# Redesigning a nanobody against CheW

The starting design was a 120-residue nanobody directed at the bacterial chemotaxis protein CheW. Every structure and change in binding described here came from computer prediction, with nothing measured in the lab.

Target sequence: MPDLVRAPGTRIVRRGIERGPVREFLVFSLASELYGVELARIREILSPPPVTPVPRSPPEVVGVCSVRGLLVTVVDLRRKLRVEERPLGRRARILLALAQSGETIGLLVDEVKQVMRLGDGEIEPSANALGGDLSEHVLGIGRPQGMFLILLDLSAIVSS

Starting design: DVQLVESGGGLVQAGGSLRLSCAASGFTFGSYYMYWGRQAPGKGREWVSDISSSGSSTYYASSVKGRFTISRDNAKNTLYLQMNNLKPEDTALYYCVKLNSSSGDPRLVWGQGTQVTVSS

Backbone model:
């Protein structure tokens, strides 16, 4: 549960905020766009270790790597989402996420920017943004502090 | 192909007004939320305002609320941004923006932009 603001002489509690969710998103870039995924779904952020290609893997799979003895499949989010692939720079990172299967999946991104807290009023659901079109990977548009984020449904991304 | 063409930018003194337009084509304009974004020199792209498909709901960044008004004319496939009481910090390239409708291809479609320069 969140907390809460503190006042002198009282236990800390958050006041004036309903129990609507305050969601934390990890903000990262793919090409020239900013994206976000729920922070709670990310276990760790790594500089990319050596990745061994896997024969006959799907195009979005870069390969596998070892993280402290755990074998991790690495998925290139740019390929998964059909976003422009620019040469990876030194700022590239792998986001470790837990799939519903219990498997740890690595998500390769161009650069991690920051963590942002978004209230419900700062998230515009994808159904609104897309005029009723379906999107299996998009939660919506995030606009915290004037940012322009595409919020991704991490469960949909890692379940494939 | 989706095309978004902005116009109406220019040089204006602080306190002045401009009205931006965006001509849209290549999609069913009236079915989509539309967005205004901007990029100031040396800064990242910023969300400014957006409007629901019918025009019934509007949203504004805190930096422009009360000064900017987004509107749309679905019969003309045109998005507007009325900018009043302009400040030097409003100087930027202004973009009409749409979220791509292709599932599995989540990116923003940006127009070419129209320059707004606010002199002190």
């Amino acid at each position: 549960m969140p907390d809460l603001v503190r006042a002198p002489g009282t236990r800390i509690v958050r006041r004036g905020i309903e129990r609507g969710p305050v969601r934390e998103f990890l903000v990262f870039s793919l090409a020239s766009e900013l994206y976000g995924v729920e922070l709670a779904r990310i276990r760790e952020i790594l500089s990319p270790p050596p990745v061994t290609p896997v024969p006959r893997s799907p195009p979005e799979v870069v390969g596998v790597c070892s993280v402290r003895g755990l074998l991790v499949t690495v998925v290139d989010l740019r390929r998964k989402l059909r976003v422009e692939e620019r040469p990876l720079g030194r700022r590239a990172r792998i986001l470790l996420a837990l799939a519903q299967s219990g498997e740890t999946i690595g998500l390769l991104v161009d650069e991690v920017k920051q963590v942002m807290r978004l209230g419900d009023g700062e998230i515009e659901p994808s159904a609104n943004a897309l005029g009723g079109d379906l999107s299996e990977h998009v939660l919506g548009i995030g606009r915290p502090q004037g940012m322009f984020l595409i919020l991704l449904d991490l469960s949909a991304i890692v379940s494939s | 192909d989706v095309q978004l063409v902005e116009s109406g930018g220019g040089l204006v003194q602080a306190g002045g007004s401009l009205r931006l337009s965006c001509a849209a084509s290549g999609f069913t304009f009236g079915s989509y939320y539309m967005y205004w974004g901007r990029q100031a020199p040396g800064k990242g792209r910023e969300w400014v305002s957006d409007i629901s498909s019918s025009g019934s709901s509007t949203y504004y960044a805190s930096s422009v609320k009360g000064r900017f008004t987004i509107s749309r004319d679905n019969a003309k496939n045109t998005l507007y941004l009325q900018m009043n009481n302009l400040k030097p910090e409003d100087t930027a390239l202004y973009y009409c923006v749409k979220l791509n409708s292709s599932s599995g291809d989540p990116r923003l479609v940006w127009g070419q932009g129209t320059q707004v320069t606010v002199s002190s």

Residues are numbered sequentially along each chain, not by an antibody scheme. In the starting model, the binder's CDR1 loop laid Tyr32 and Tyr33 against a short target helix, Asn128 to Leu130, while binder Tyr35 hydrogen-bonded to target Glu124. From CDR2, Asp50 formed a salt bridge with target Arg143, and Tyr59 rested against the same arginine. CDR3 used Val97, Leu99, Pro106 and Leu108 to cover a hydrophobic target surface that included Leu81, Ile141, Phe148 and Ile150. The framework joined in too, with Trp47 against target Gly146 and Trp110 hydrogen-bonded to target Glu33. Each trial was built on, and compared with, the best design so far, called the baseline.

Trial 1. Once Tyr33Arg was introduced, the predicted interaction with CheW weakened sharply. The CDR1 tyrosine had rested against target Glu124, Asn128 and Ala129. Arginine might seem a natural partner for that glutamate, but the variant could not be placed reliably on the target, so there were no new contacts to interpret. The starting design remained the baseline.

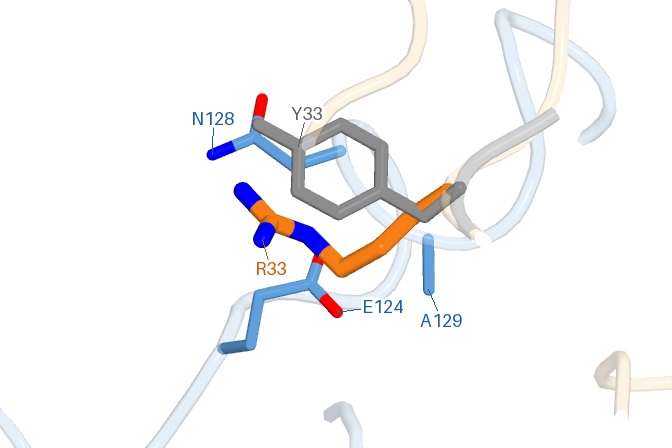
Tyr33Arg is shown near target Glu124, Asn128 and Ala129, with the old side chain in gray, the new one in orange and target residues in blue. Each close-up shows one of several predicted models, with close polar atoms joined by dashes; only those that persist from model to model count as bonds in the text.

Trial 2. Under Asp105Met, the modelled interface became stronger. The CDR3 aspartate had only grazed target Leu81 and Arg82, whereas methionine settled against both, and binder Leu99 picked up a contact with target Ala129. A flexible, nonpolar side chain probably suited the leucine and the hydrocarbon stem of the arginine better than a short, charged one. Met105 was carried forward.

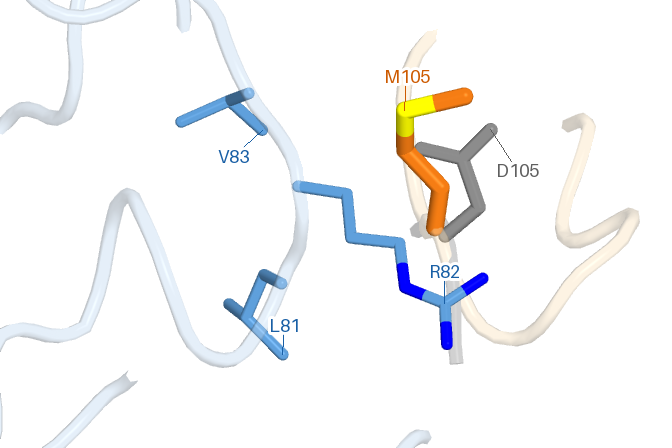
Asp105Met is shown beside target Leu81, Arg82 and Val83.

Trial 3. Tyr32Asp, Tyr33Arg and Pro106Ala came next as a set, and predicted binding improved. Binder position 32 gave up its contacts with target Leu130 and Asp133, while Arg33 traded the tyrosine's hold on the helix for a salt bridge with target Glu124. In CDR3, Ala106 stayed against target Leu81, and its backbone hydrogen-bonded to that residue's backbone and to the target's Tyr35. Unlike proline, alanine has a backbone NH to donate, which may have helped. No single change could be credited, but Tyr33Arg had done badly alone, so its surroundings seemed to matter. All three entered the baseline.

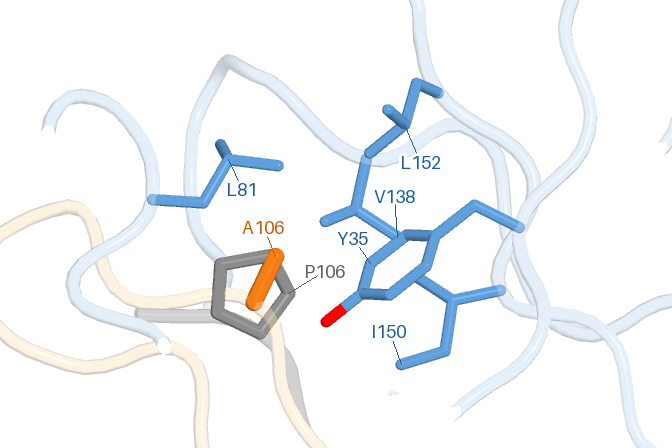
Pro106Ala is shown with the target's Tyr35, Leu81, Val138, Ile150 and Leu152.

Trial 4. With Gly104Thr made, the nanobody was expected to bind far worse. The glycine had lightly brushed target Lys80, Leu81, Ser135 and His137. Threonine made a hydrogen bond to target Arg82, and new backbone bonds appeared elsewhere, but binder Ala106 and Leu108 lost their packing against target Leu81 and Glu33, respectively. CDR3 may have needed glycine's flexibility to seat those neighbours. The change was dropped.

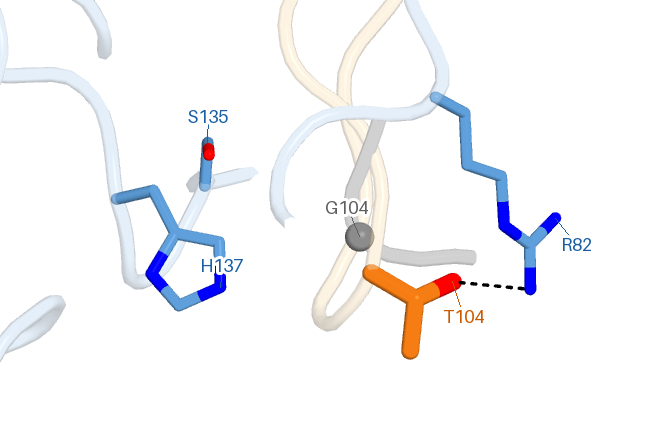
Gly104Thr is shown near target Arg82, Ser135 and His137.

Trial 5. Once Leu99Trp was in place, the computed interaction became much weaker. This CDR3 leucine had been touching target Ile150, in a strand of the hydrophobic surface. The tryptophan variant yielded no dependable binding arrangement, so crowding by the large ring was only a possible explanation. The baseline kept Leu99.

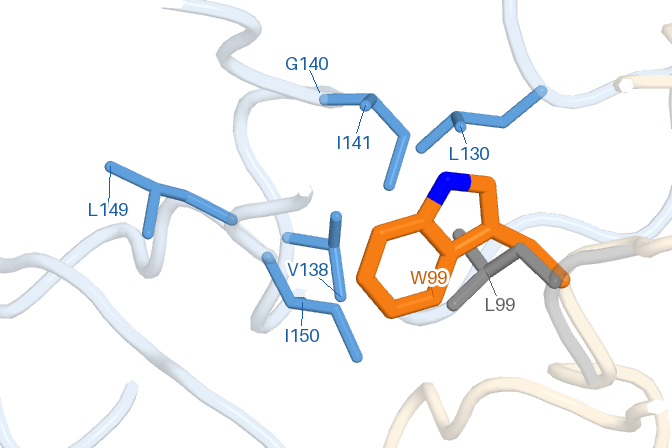
Leu99Trp is laid onto the earlier design's pose, near target Leu130, Val138, Ile141 and Ile150.

Trial 6. Under Leu99Ile, the predicted interface became far weaker. Isoleucine met target Leu130 and Phe148 instead of Ile150. Elsewhere, the binder lost hydrogen bonds to target Glu124 and Gly146, its Val97 left target Phe148, and its Arg33 came close to the similarly charged target Arg143. Isoleucine is as large as leucine but branches nearer the backbone, so shape was the likelier problem. The change was not kept.

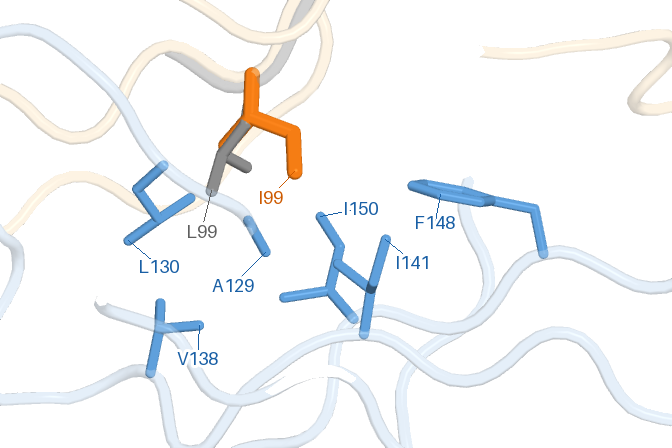
Leu99Ile is shown among target Leu130, Ile141, Phe148 and Ile150.

Trial 7. This trial combined Ser31Asn, Tyr35Thr and Tyr59His, and modelled binding worsened greatly. Binder Asn31 gained a contact with target Gly131, while His59 kept target Arg143 but lost Pro125. Binder Tyr35 had bonded to target Glu124 and leaned on Ile141 and Phe148, whereas threonine scarcely reached Phe148. Lost packing was a plausible cause, though the three effects could not be separated. None was carried forward.

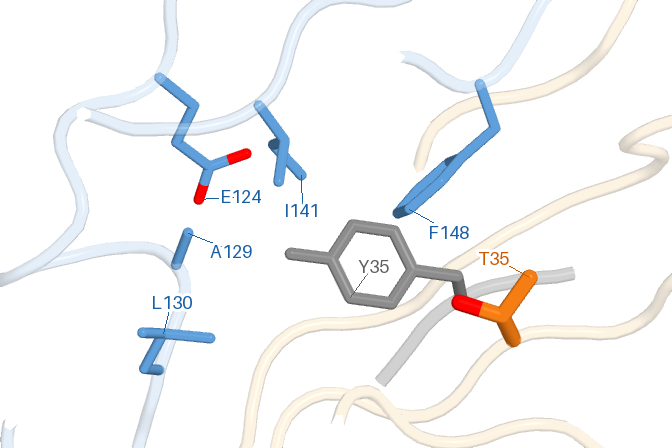
The binder's Tyr35Thr change is shown with target Glu124, Ile141 and Phe148.

Trial 8. With Arg33Met, Ser101Phe and Gly104Ile made together, the nanobody was predicted to bind much worse. The changes removed the charge that paired with target Glu124, the hydroxyl that bonded to the backbone of target Ser135, and a flexible CDR3 glycine. Any of these might have mattered, but the modelled complex was too uncertain to show which. The baseline stood.

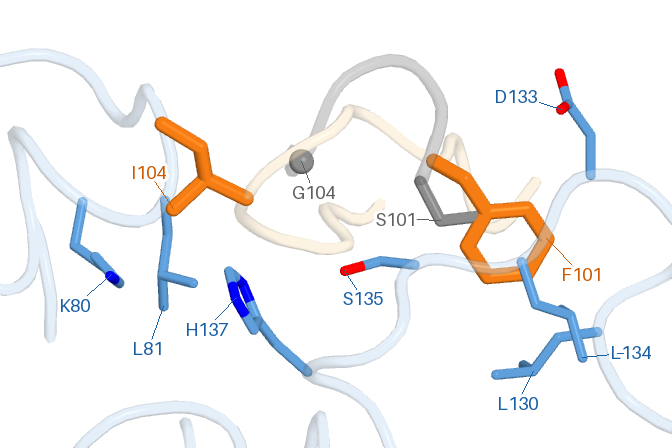
Ser101Phe and Gly104Ile are laid onto the earlier design's pose, near target Leu81, Leu134, Ser135 and His137.

Trial 9. Once Leu99Met was introduced, the predicted interaction fell away steeply. Methionine is a hydrophobic residue of similar size, yet the variant found no trustworthy position on CheW, leaving no contacts to explain the result. Perhaps an unbranched, mobile chain could not reproduce leucine's fit against target Ile150. Leucine stayed.

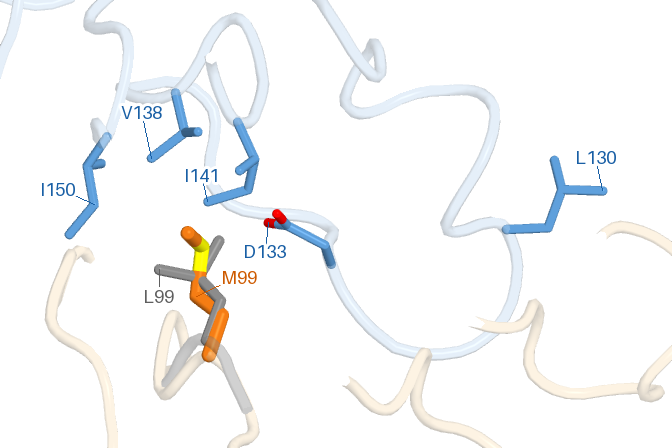
Leu99Met is shown with target Leu130, Asp133, Val138, Ile141 and Ile150.

Trial 10. Under Tyr35Ile, the computed interface became stronger. The binder's isoleucine kept the contact with target Phe148 while giving up Ile141 and the hydrogen bond to Glu124. Binder Asp50 also moved against Phe148, as Val97 and Trp110 left it and Trp47 lost its backbone bond to target Gly146. With like charges also drawing closer, the contacts did not readily explain the gain, though a compact hydrophobic residue may have let the surfaces settle together better. Ile35 joined the baseline.

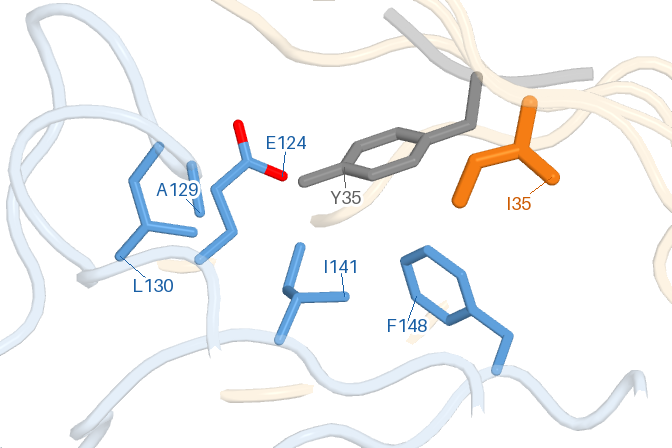
The binder's Tyr35Ile change is shown near target Glu124, Leu130, Ile141 and Phe148.

Trial 11. The next change was Ser103Asp, and predicted binding held about level. Serine and aspartate alike only skimmed target Arg82, so the added negative charge produced no salt bridge. Binder Met105 lost a backbone hydrogen bond to target Ser135 at little apparent cost. This CDR3 side chain seemed peripheral, and the baseline kept its serine.

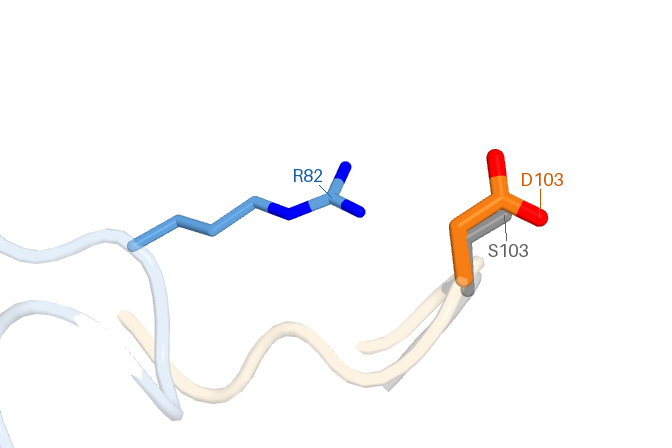
Ser103Asp is shown beside target Arg82.

Trial 12. With Ser101Arg, Ser103Gly and Ala106Leu made in CDR3, the nanobody was expected to bind worse. Binder position 101 switched its hydrogen bond from the backbone of target Asp133 to that of Leu130, and the Gly103 backbone bonded to target Arg82. Leu106 reached target Val138 and Ile150 but lost alanine's backbone bonds to the target's Tyr35 and Leu81, while binder Leu99 slipped off Ile150. The larger residues may have displaced the loop, though none was tested alone. The set was discarded.

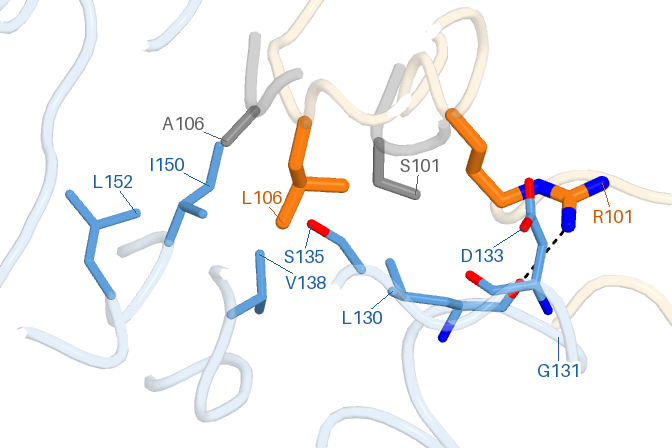
Ala106Leu and Ser101Arg are shown with target Leu130, Asp133, Val138 and Ile150.

Trial 13. Once Asp50Gly was introduced, the modelled interaction weakened drastically. The CDR2 aspartate had formed a salt bridge with target Arg143 and touched Phe148, despite lying near the negative Glu124. Glycine made no lasting contact, and binder Arg33 lost its hold on target Ala129. Those losses apparently outweighed both the relief from repulsion and the contacts gained elsewhere. Asp50 was retained.

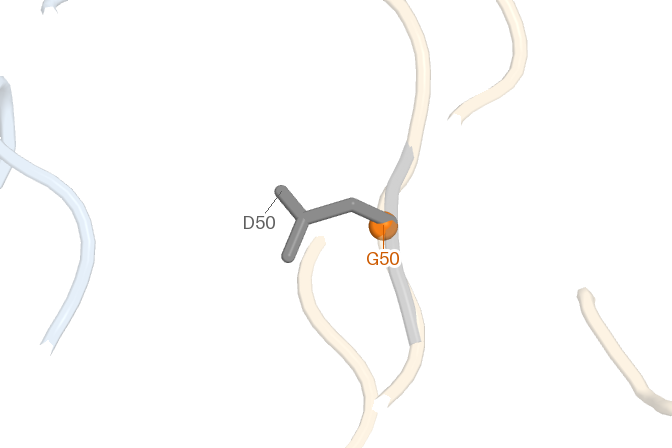
Asp50Gly is shown with the old binder laid onto the new pose and no target residue near enough to draw.

Trial 14. Under Arg33Tyr, which restored the starting residue, the predicted interface became far weaker. Arginine had made a salt bridge with target Glu124, bonded to the backbone of Ala129 and lain against Ala129 and Phe148. Tyrosine still touched Ala129 and hydrogen-bonded to target Arg143, but offered no positive charge. Set beside trial 1, this suggested that arginine paid off only after other changes had altered the fit. The baseline kept Arg33.

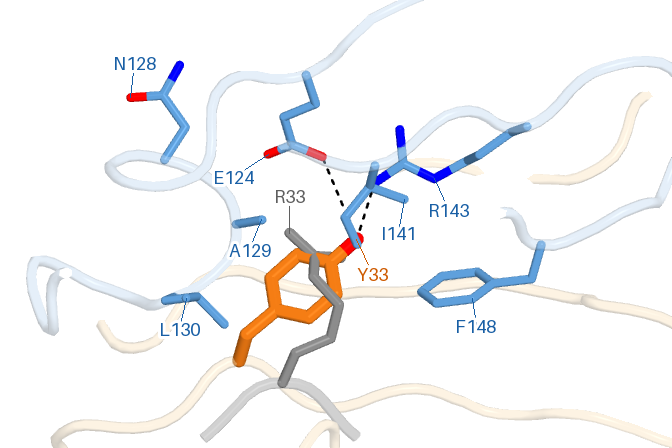
Arg33Tyr is shown among target Glu124, Ala129, Arg143 and Phe148.

Trial 15. Here the change was Leu99Glu, and computed binding worsened by a wide margin. In this baseline, leucine spanned target Leu130 and Ile150. Glutamate kept Leu130 but exchanged Ile150 for Leu134, while binder Ser101 and Met105 lost contacts with target Leu130 and Ser135, respectively. Placing a charge among nonpolar side chains probably carried a heavy cost in lost hydration. The change was rejected.

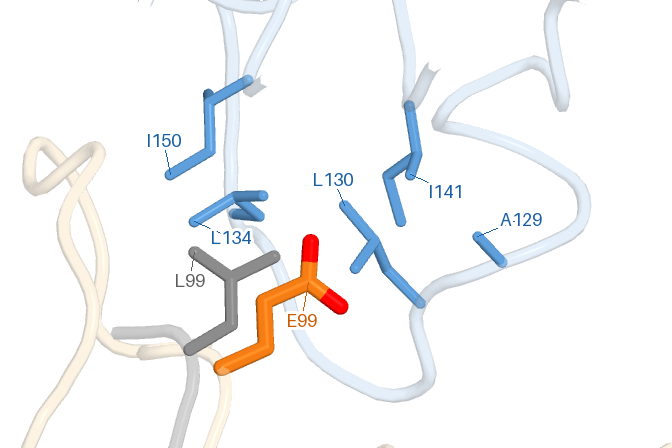
Leu99Glu is shown near target Leu130, Leu134, Ile141 and Ile150.

Trial 16. With Arg33Ile, Tyr59Asn and Ala106Ser made together, the nanobody was predicted to bind far worse. Ile33 touched target Leu130 but could not form the salt bridge to Glu124, and Asn59 kept target Arg143 while also losing Glu124. Ser106 retained the backbone bond to the target's Tyr35 and reached Ile150, but let go of Leu81. Loosening at both Glu124 and Leu81 may have caused the drop, though each change's share was unknown. The baseline was unchanged.

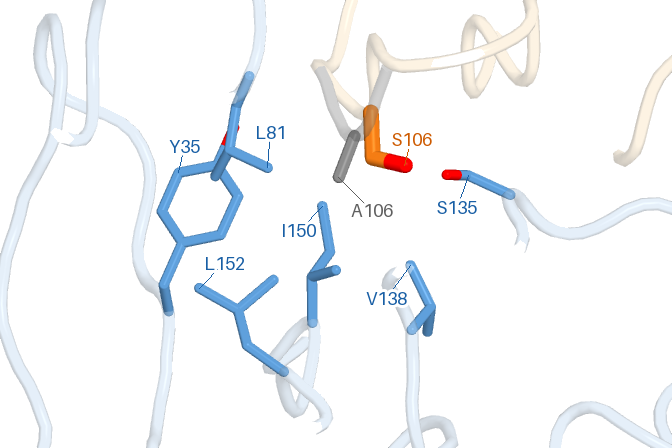
Ala106Ser is shown with the target's Tyr35, Leu81, Val138 and Ile150.

The best design overall came from trial 10 and carried Tyr32Asp, Tyr33Arg, Tyr35Ile, Asp105Met and Pro106Ala. It was predicted to bind far better than the start, with a confidently modelled interface.

Final design: DVQLVESGGGLVQAGGSLRLSCAASGFTFGSDRMIWGRQAPGKGREWVSDISSSGSSTYYASSVKGRFTISRDNAKNTLYLQMNNLKPEDTALYYCVKLNSSSGMARLVWGQGTQVTVSS

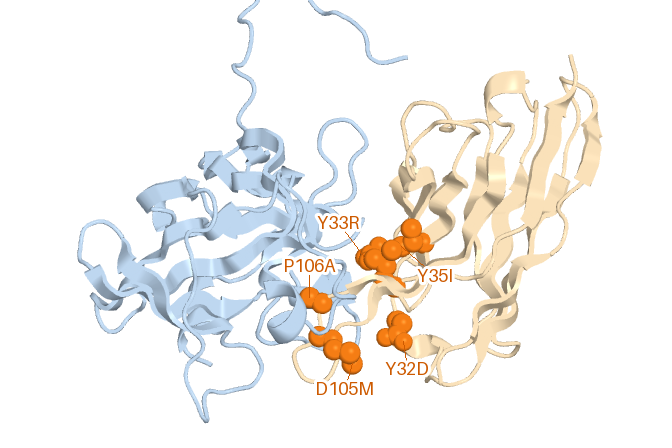
The final complex is shown with the target in pale blue, the binder in pale orange and the side chains that differ from the start as orange spheres.

For this face of CheW, the predictions favored paired charges beside closely fitted hydrophobic packing. On the binder, that meant arginine at 33 for target Glu124 and aspartate at 50 for target Arg143, with the aromatic Trp47 and Tyr59 alongside. They also favored a compact hydrophobic isoleucine at 35 against target Phe148, leucine at 99 across target Leu130 and Ile150, and methionine at 105 against target Arg82. The best design kept binder positions 104 and 106 small, with their backbones bonding to the target's His137, Tyr35 and Leu81.

The predictions argued against removing either charge of that pair from the final design, or giving position 104 a branched side chain. They also disfavored every replacement tried for Leu99, whether bulkier, charged or merely different in shape. Extra hydrogen bonds were no guarantee of better predicted binding, and a residue such as Arg33 was favored only in the company of other changes.